Biochemist: The target is a nematode homolog of mesencephalic astrocyte-derived neurotrophic factor, with this sequence: MLAGFAALLLIAGSALAQQKPCEVCVKVLTDAMAKVPEAEKSKPDSITKVIREHCKDTRNKDHKFCFYIGALPESATSIMVDVSKPLSWSMPPEKVCEKLKAKDAQICELKYDKPLDWKNIDLKKMRVKELKNILNEWGEVCKGCTEKSEFVKKIEELKPKYVKEEL

The binder is a nanobody, numbered sequentially rather than by an antibody scheme, and starts as: QVQLVESGGGLVQAGGSLRLSCAASGYTYSIDLMGWFRQAPGKEREGVAAMEVDSGFTLYADSVKGRFTISRDKGKNTVYLQMDSLKPEDTATYYCAAIYFGGSGGRSVHWGQGTQVTVSS

Here is the predicted structure of the unmutated complex.
Amino acid sequence: MLAGFAALLLIAGSALAQQKPCEVCVKVLTDAMAKVPEAEKSKPDSITKVIREHCKDTRNKDHKFCFYIGALPESATSIMVDVSKPLSWSMPPEKVCEKLKAKDAQICELKYDKPLDWKNIDLKKMRVKELKNILNEWGEVCKGCTEKSEFVKKIEELKPKYVKEEL
Amino acid sequence: QVQLVESGGGLVQAGGSLRLSCAASGYTYSIDLMGWFRQAPGKEREGVAAMEVDSGFTLYADSVKGRFTISRDKGKNTVYLQMDSLKPEDTATYYCAAIYFGGSGGRSVHWGQGTQVTVSS
């Protein structure tokens, strides 16, 4: 079971990575900071703008993290200053995330789901939320779906596009 | 399609309380967030409180923290906004929103029609 998921996610070189503290927070901030122009990395407002733009296209756990820090239009409050200001001082994302934990421990409790074993999966036994998350990871939506079977059908139609067989 | 029905608005004196309700029906499957926004005349719509449906995680605007509480009924897609210690600056039209994550572009947002809250001195 674990071997199949490892092959799909290309995580063979990161066997210990799944235990990192605040893994979703660290991943999202690292990815967003890679998009900040070097000349702008000392400017909190520029970092905030890039993080918010990055957050628009995130999915699933990344999107939840973005919601938690106030980087989405739907967020009721913003702690973006507590994110952008330390980043503008070149604080690494890992340390920024530890400081955010003190404000709200749920920020660091977000964890990625286990990789799916596509060889042995039975979509009909999965919860609808899990089926929706599969579609979300692919950037797909089940428009107008009201029944679990419709989600299953949509995933099966899209599976050849997104799930590659092993060689 | 989701339908959002808001209720509970009205006129109240400063220091008073109101409880807003928002019932979601129709296409309620997989709503990711439900929340409250408000818009005062001549101002932009702003977030007040939001809840992630699955986890119950909540966020509040700094201006309402400690005075407003978002909650929901278990097993239903109904959210509430308990508004205590109301101030004249809380006067606004309050909108319920249902937010769906996913697809290209990341999300869709559905708005209720709004309910008026007026706080007099």

What is the site like?

Structural biologist: It spans helices and loops, including the target's aromatic Phe67 and Tyr68, basic Lys64, Lys129 and Lys132, and acidic Glu74. All structures and binding effects here are computational predictions, not measurements.

Biochemist: Call the best design so far the template. How does Gly103→Trp, in its CDR3, change affinity?

Structural biologist: The starting nanobody has no reliable placement on the target, so its contacts are unknown. The mutation is predicted to lower affinity, and the placement stays uncertain.

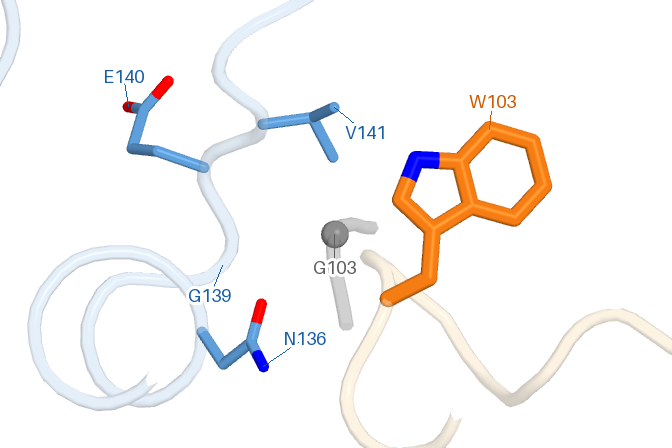
Gly103→Trp near target Asn136 and Val141, with the old residue gray, the new orange and the target's residues blue. Here and below, any dashes link polar atoms that lie close in one sampled model; the discussion ignores those that don't recur across predictions.

Biochemist: Up, down or flat after Ser30→Ile + Phe57→Leu + Leu59→Ile?

Structural biologist: Down, by prediction. CDR1 loses a hydroxyl and CDR2 an aromatic ring, but no dependable contacts explain the drop.

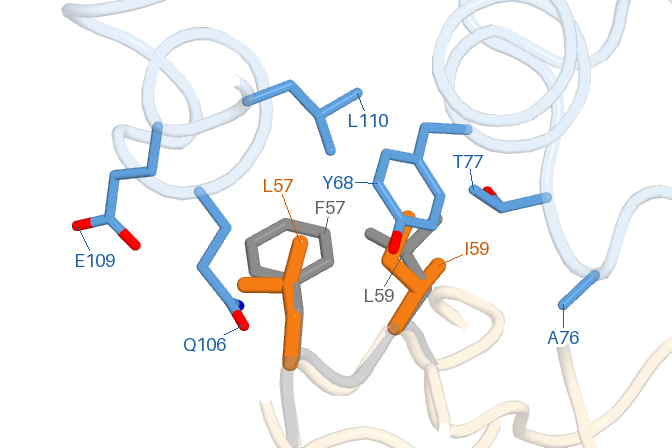
Phe57→Leu + Leu59→Ile near target Tyr68 and Gln106, with the old binder overlaid on the new pose.

Biochemist: Does Leu59→Ile + Gly103→Asp + Gly106→Leu gain or lose affinity?

Structural biologist: It loses predicted affinity. Replacing two glycines might restrict CDR3, though that cannot be separated from the CDR2 mutation.

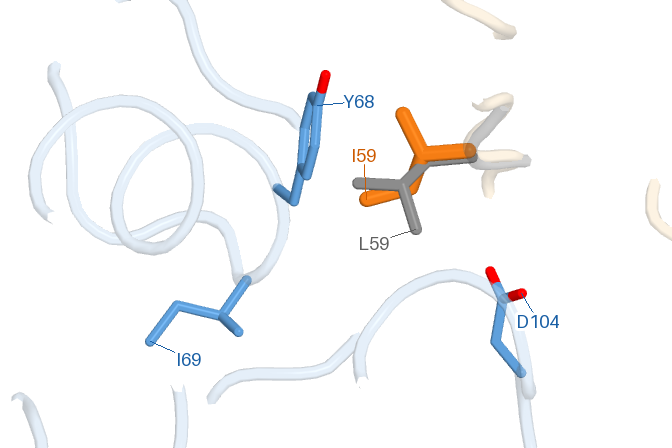
Leu59→Ile near target Tyr68 and Ile69, with the old binder overlaid.

Biochemist: Does Ser30→Asp + Ile99→Asp + Gly106→Leu favour or disfavour binding?

Structural biologist: It is expected to disfavour it. CDR1 and CDR3 each gain a negative charge, and the nanobody's position remains unclear.

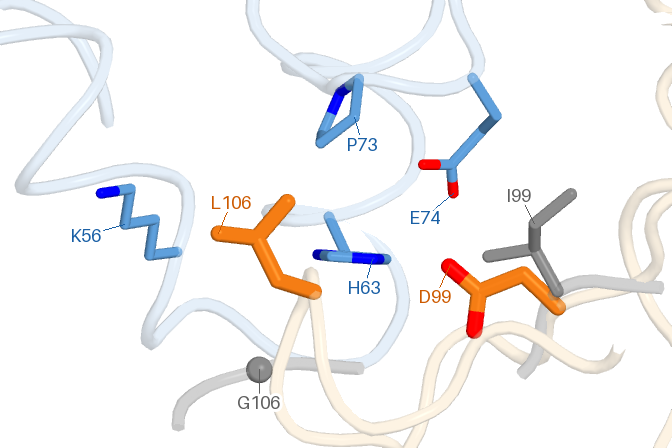
Ile99→Asp + Gly106→Leu near target His63 and Glu74, with the old binder overlaid.

Biochemist: Would you expect Tyr27→Lys + Phe57→Leu + Gly103→Tyr to bind better or worse than the template?

Structural biologist: Weaker binding is expected. CDR1 and CDR2 each lose a ring while CDR3 gains one, and the cause is unresolved.

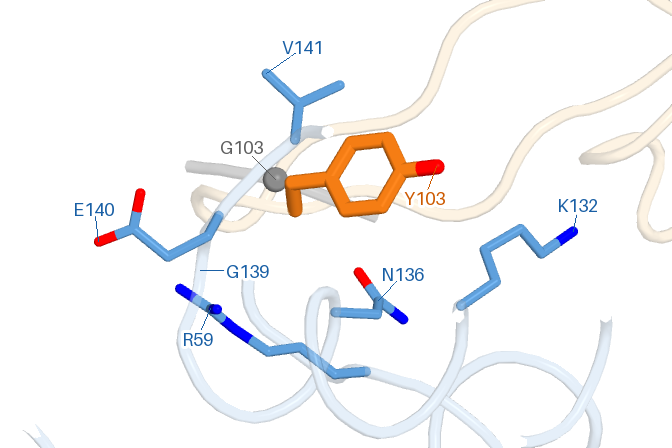
Gly103→Tyr near target Asn136 and Glu140.

Biochemist: Is binding preserved with Arg107→Tyr?

Structural biologist: No, predicted binding is reduced. This lone mutation suggests that arginine's charge or reach is useful in CDR3.

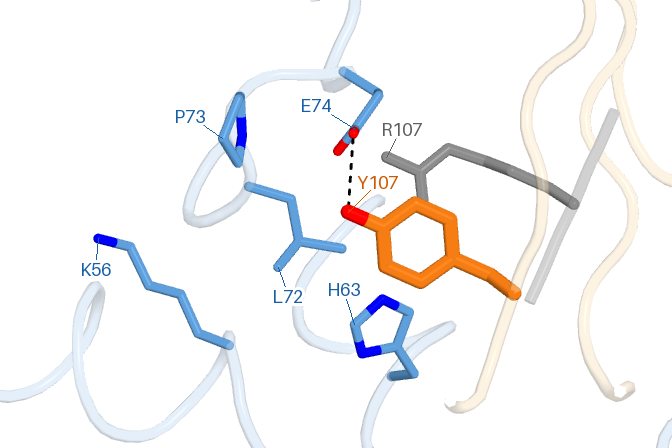
Arg107→Tyr near target His63 and Glu74.

Biochemist: How does Asp54→Glu + Leu59→Pro + Arg107→Tyr change affinity?

Structural biologist: It lowers the predicted affinity. A longer acid and a backbone-constraining proline in CDR2 do not rescue the tyrosine mutant.

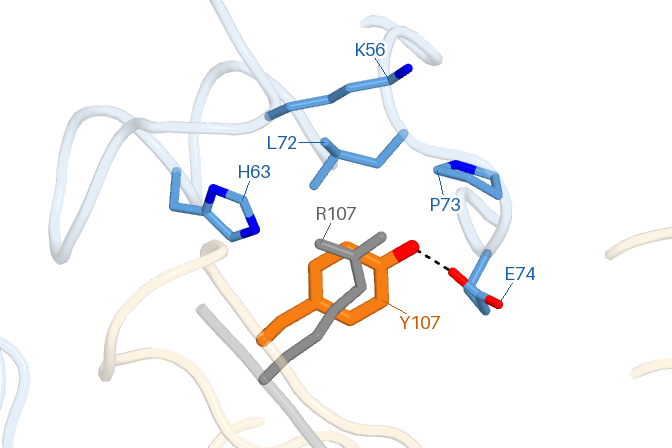
Arg107→Tyr in the triple mutant, near target His63 and Glu74.

Biochemist: Which way does binding go after Ala50→Val + Phe57→Ser + Arg107→Trp?

Structural biologist: Down, as modelled. An aromatic again replaces the arginine, although the CDR2 mutations may also contribute.

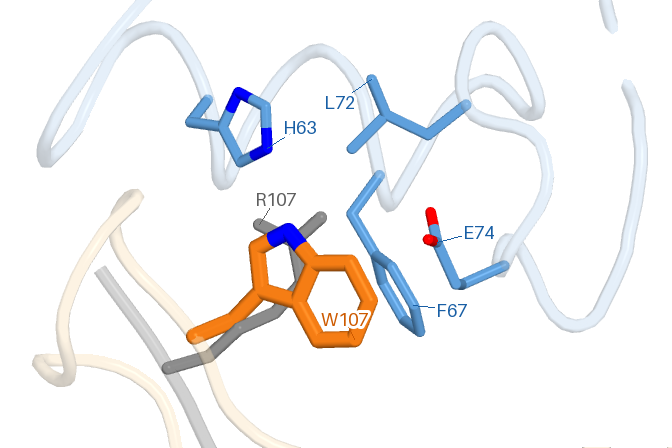
Arg107→Trp near target Phe67 and Glu74, with the old binder overlaid.

Biochemist: Does the Tyr29→Gln mutant gain or lose affinity?

Structural biologist: It is predicted to lose affinity. A flexible amide replaces a CDR1 ring, with no trustworthy geometry to show why that matters.

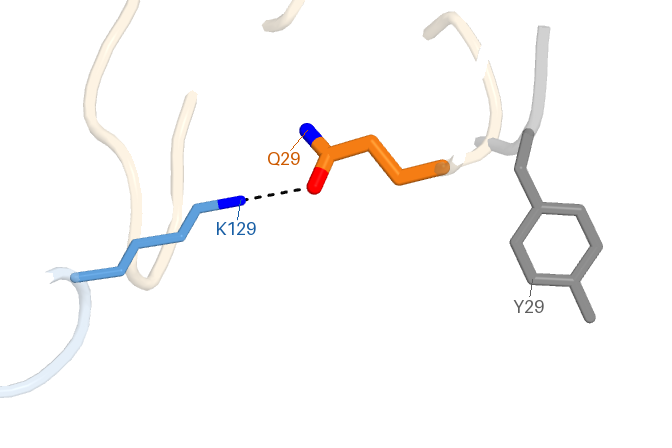
Tyr29→Gln near target Lys129, with the old binder overlaid.

Biochemist: Does Leu33→Asp + Leu59→Phe + Gly102→Thr help or hinder binding?

Structural biologist: It is predicted to hinder it. Putting a charge at hydrophobic position 33 could be costly, but all three CDRs change together.

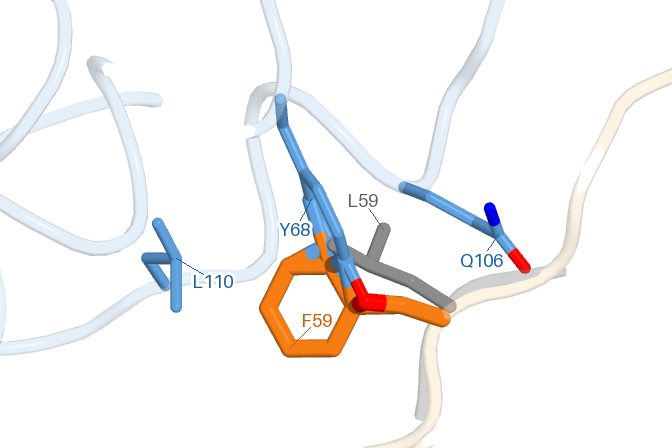
Leu59→Phe near target Tyr68 and Leu110, with the old binder overlaid.

Biochemist: Is Tyr27→Trp + Leu33→Ala + Phe101→Pro predicted to bind more or less tightly than the template?

Structural biologist: It is predicted to bind less tightly, perhaps because positions 33 and 101 lose hydrophobic bulk. Like the preceding mutants, it cannot be placed reliably, and the starting sequence remains the template.

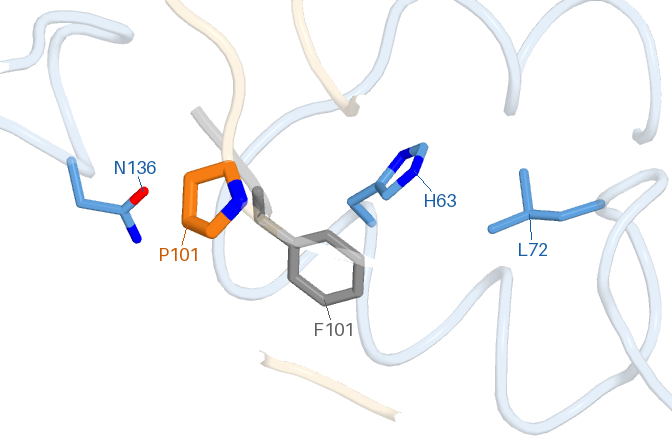
Phe101→Pro near target His63, Leu72 and Asn136.

Biochemist: Is binding preserved with Glu52→Asp + Ser104→Arg + Gly105→Ser?

Structural biologist: Preserved and improved, by prediction, so this becomes the template. Contacts can now be assigned: Asp52 in CDR2 rests against target Lys64 and Tyr68, forming a salt bridge with the first and a hydrogen bond with the second. In CDR3, Arg104 meets target Gly139, while Ser105 has no consistent partner. The shorter acid may position its carboxylate better, but no mutant isolates its effect.

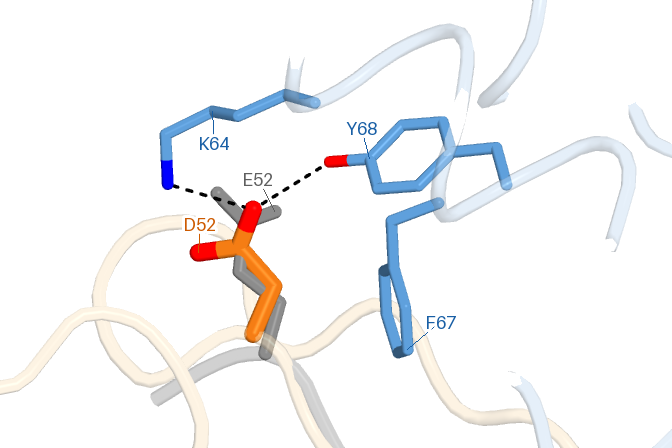
Glu52→Asp near target Lys64, Phe67 and Tyr68.

Biochemist: How does Asp54→Ile + Gly56→Ser + Gly103→Ala change affinity?

Structural biologist: The template's Asp54 forms salt bridges with target Lys64 and Lys132 and lies against Lys129. Its Gly56 grazes target Gln106, and its Gly103 brushes target Gly139 and Glu140. Predicted affinity falls sharply, so the template stays. The mutant no longer has a dependable placement. Removing an acid from among lysines is a plausible cause, though either glycine could matter too.

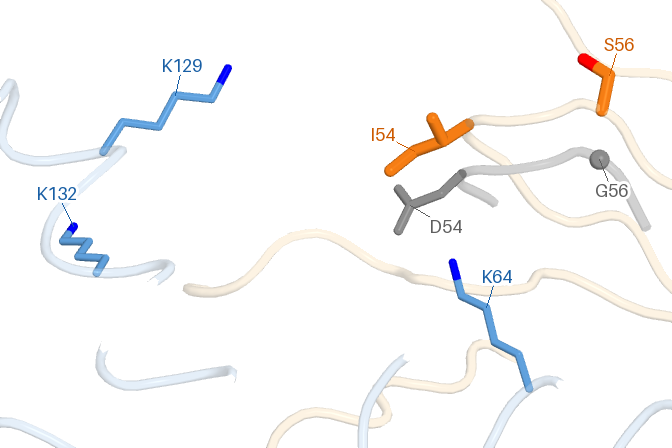
Asp54→Ile + Gly56→Ser near target Lys64, Lys129 and Lys132.

Biochemist: Up, down or flat after Gly102→Tyr?

Structural biologist: Gly102, in CDR3, only skims target Val141. Predicted binding goes up greatly, and this mutant becomes the template. Tyr102 now sits against that valine. The binder's Ile99 and Phe101 also gain contact with target Phe67, and its Ile31 gains a backbone hydrogen bond to target Lys129.

In exchange, binder Tyr27 loses its hydrogen bond to the backbone of target Cys142, Leu59 leaves target Ser75, and Ile99 leaves target Glu74. The ring probably covers hydrophobic surface that glycine cannot, and may help reseat the neighbouring loops.

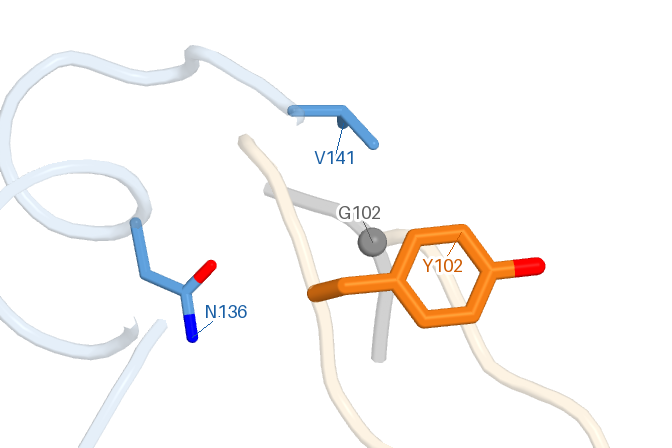
Gly102→Tyr near target Asn136 and Val141.

Biochemist: Does Val109→Ile gain or lose affinity?

Structural biologist: Val109, in CDR3, leans on target Glu74. The mutant loses predicted affinity, so valine stays. Isoleucine keeps that contact, but binder Ile99 shifts from target Phe67 to Glu74, and binder Leu59 picks up target Thr77. The extra bulk may disturb useful hydrophobic packing against Phe67.

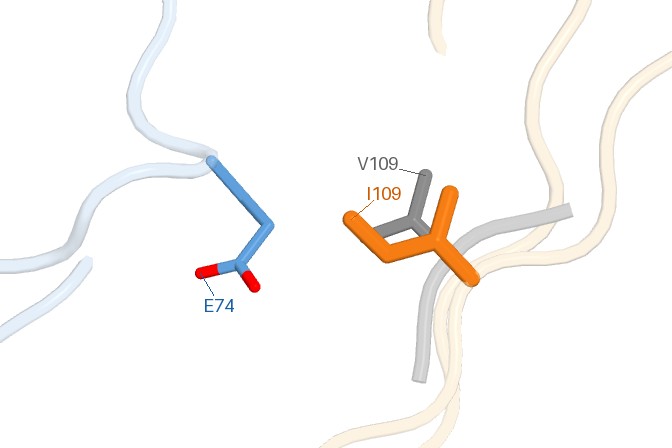
Val109→Ile near target Glu74.

Biochemist: Does Tyr29→Ser + Phe57→Thr + Thr58→Arg favour or disfavour binding?

Structural biologist: Tyr29, in CDR1, touches target Val128. In CDR2, Phe57 lies against target Tyr68, Gln106 and Ile107, and Thr58 makes backbone and side-chain hydrogen bonds to that glutamine. The combination favours predicted binding and is kept.

Ser29 still touches target Val128, Thr57 retains target Tyr68 and Gln106 but not Ile107, and Arg58 keeps only the backbone bond. These contacts do not explain the gain, and no single mutation can take the credit.

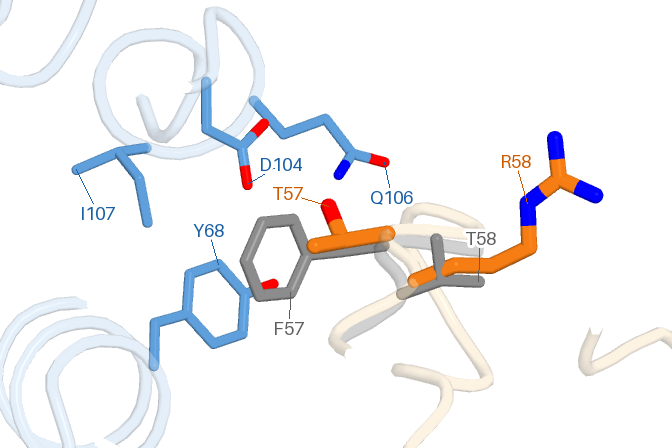
Phe57→Thr + Thr58→Arg near target Tyr68, Gln106 and Ile107.

Biochemist: Which design comes out best overall?

Structural biologist: The one carrying Tyr29→Ser + Glu52→Asp + Phe57→Thr + Thr58→Arg + Gly102→Tyr + Ser104→Arg + Gly105→Ser. Its interface is modelled with confidence, and its predicted binding is far better than the starting nanobody's.

Its sequence is: QVQLVESGGGLVQAGGSLRLSCAASGYTSSIDLMGWFRQAPGKEREGVAAMDVDSGTRLYADSVKGRFTISRDKGKNTVYLQMDSLKPEDTATYYCAAIYFYGRSGRSVHWGQGTQVTVSS

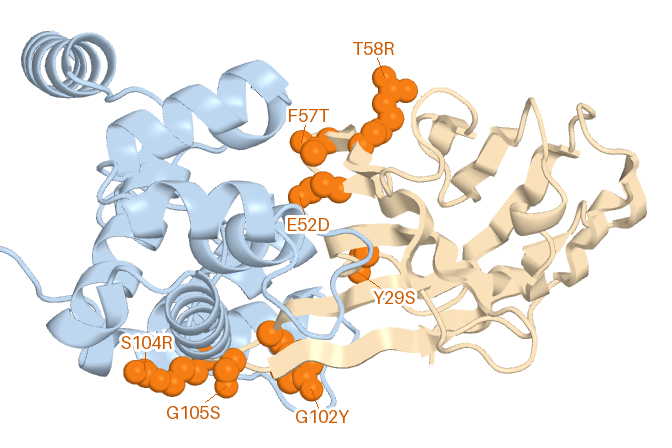
The final complex, with the target pale blue, the binder pale orange and side chains that differ from the start as orange spheres.

Biochemist: What does this target want from a binder?

Structural biologist: The predictions favour acids facing its lysines. In the final model, binder Asp52 pairs with target Lys64, Asp54 with target Lys64 and Lys129, and Asp32 with target Lys132.

They also favour hydrophobic cover. The binder's Leu33, Ala50, Leu59, Ile99 and Phe101 surround target Phe67, and Tyr102, against target Val141, is the one gain traced to a single mutation. Small polar side chains suit target Tyr68, which hydrogen-bonds to binder Asp52 and Ser55.

Arginine is preferred at binder position 107, where it forms a salt bridge with target Glu74. The case for binder Arg104 is less clear, since it pairs with target Asp57 but sits near the target's like-charged Arg59.

The predictions argue against isoleucine at binder position 109 and, in the starting sequence, against tryptophan at 103, tyrosine at 107 and glutamine at 29. They also favour keeping the acid at 54, although that evidence comes only from combined mutations.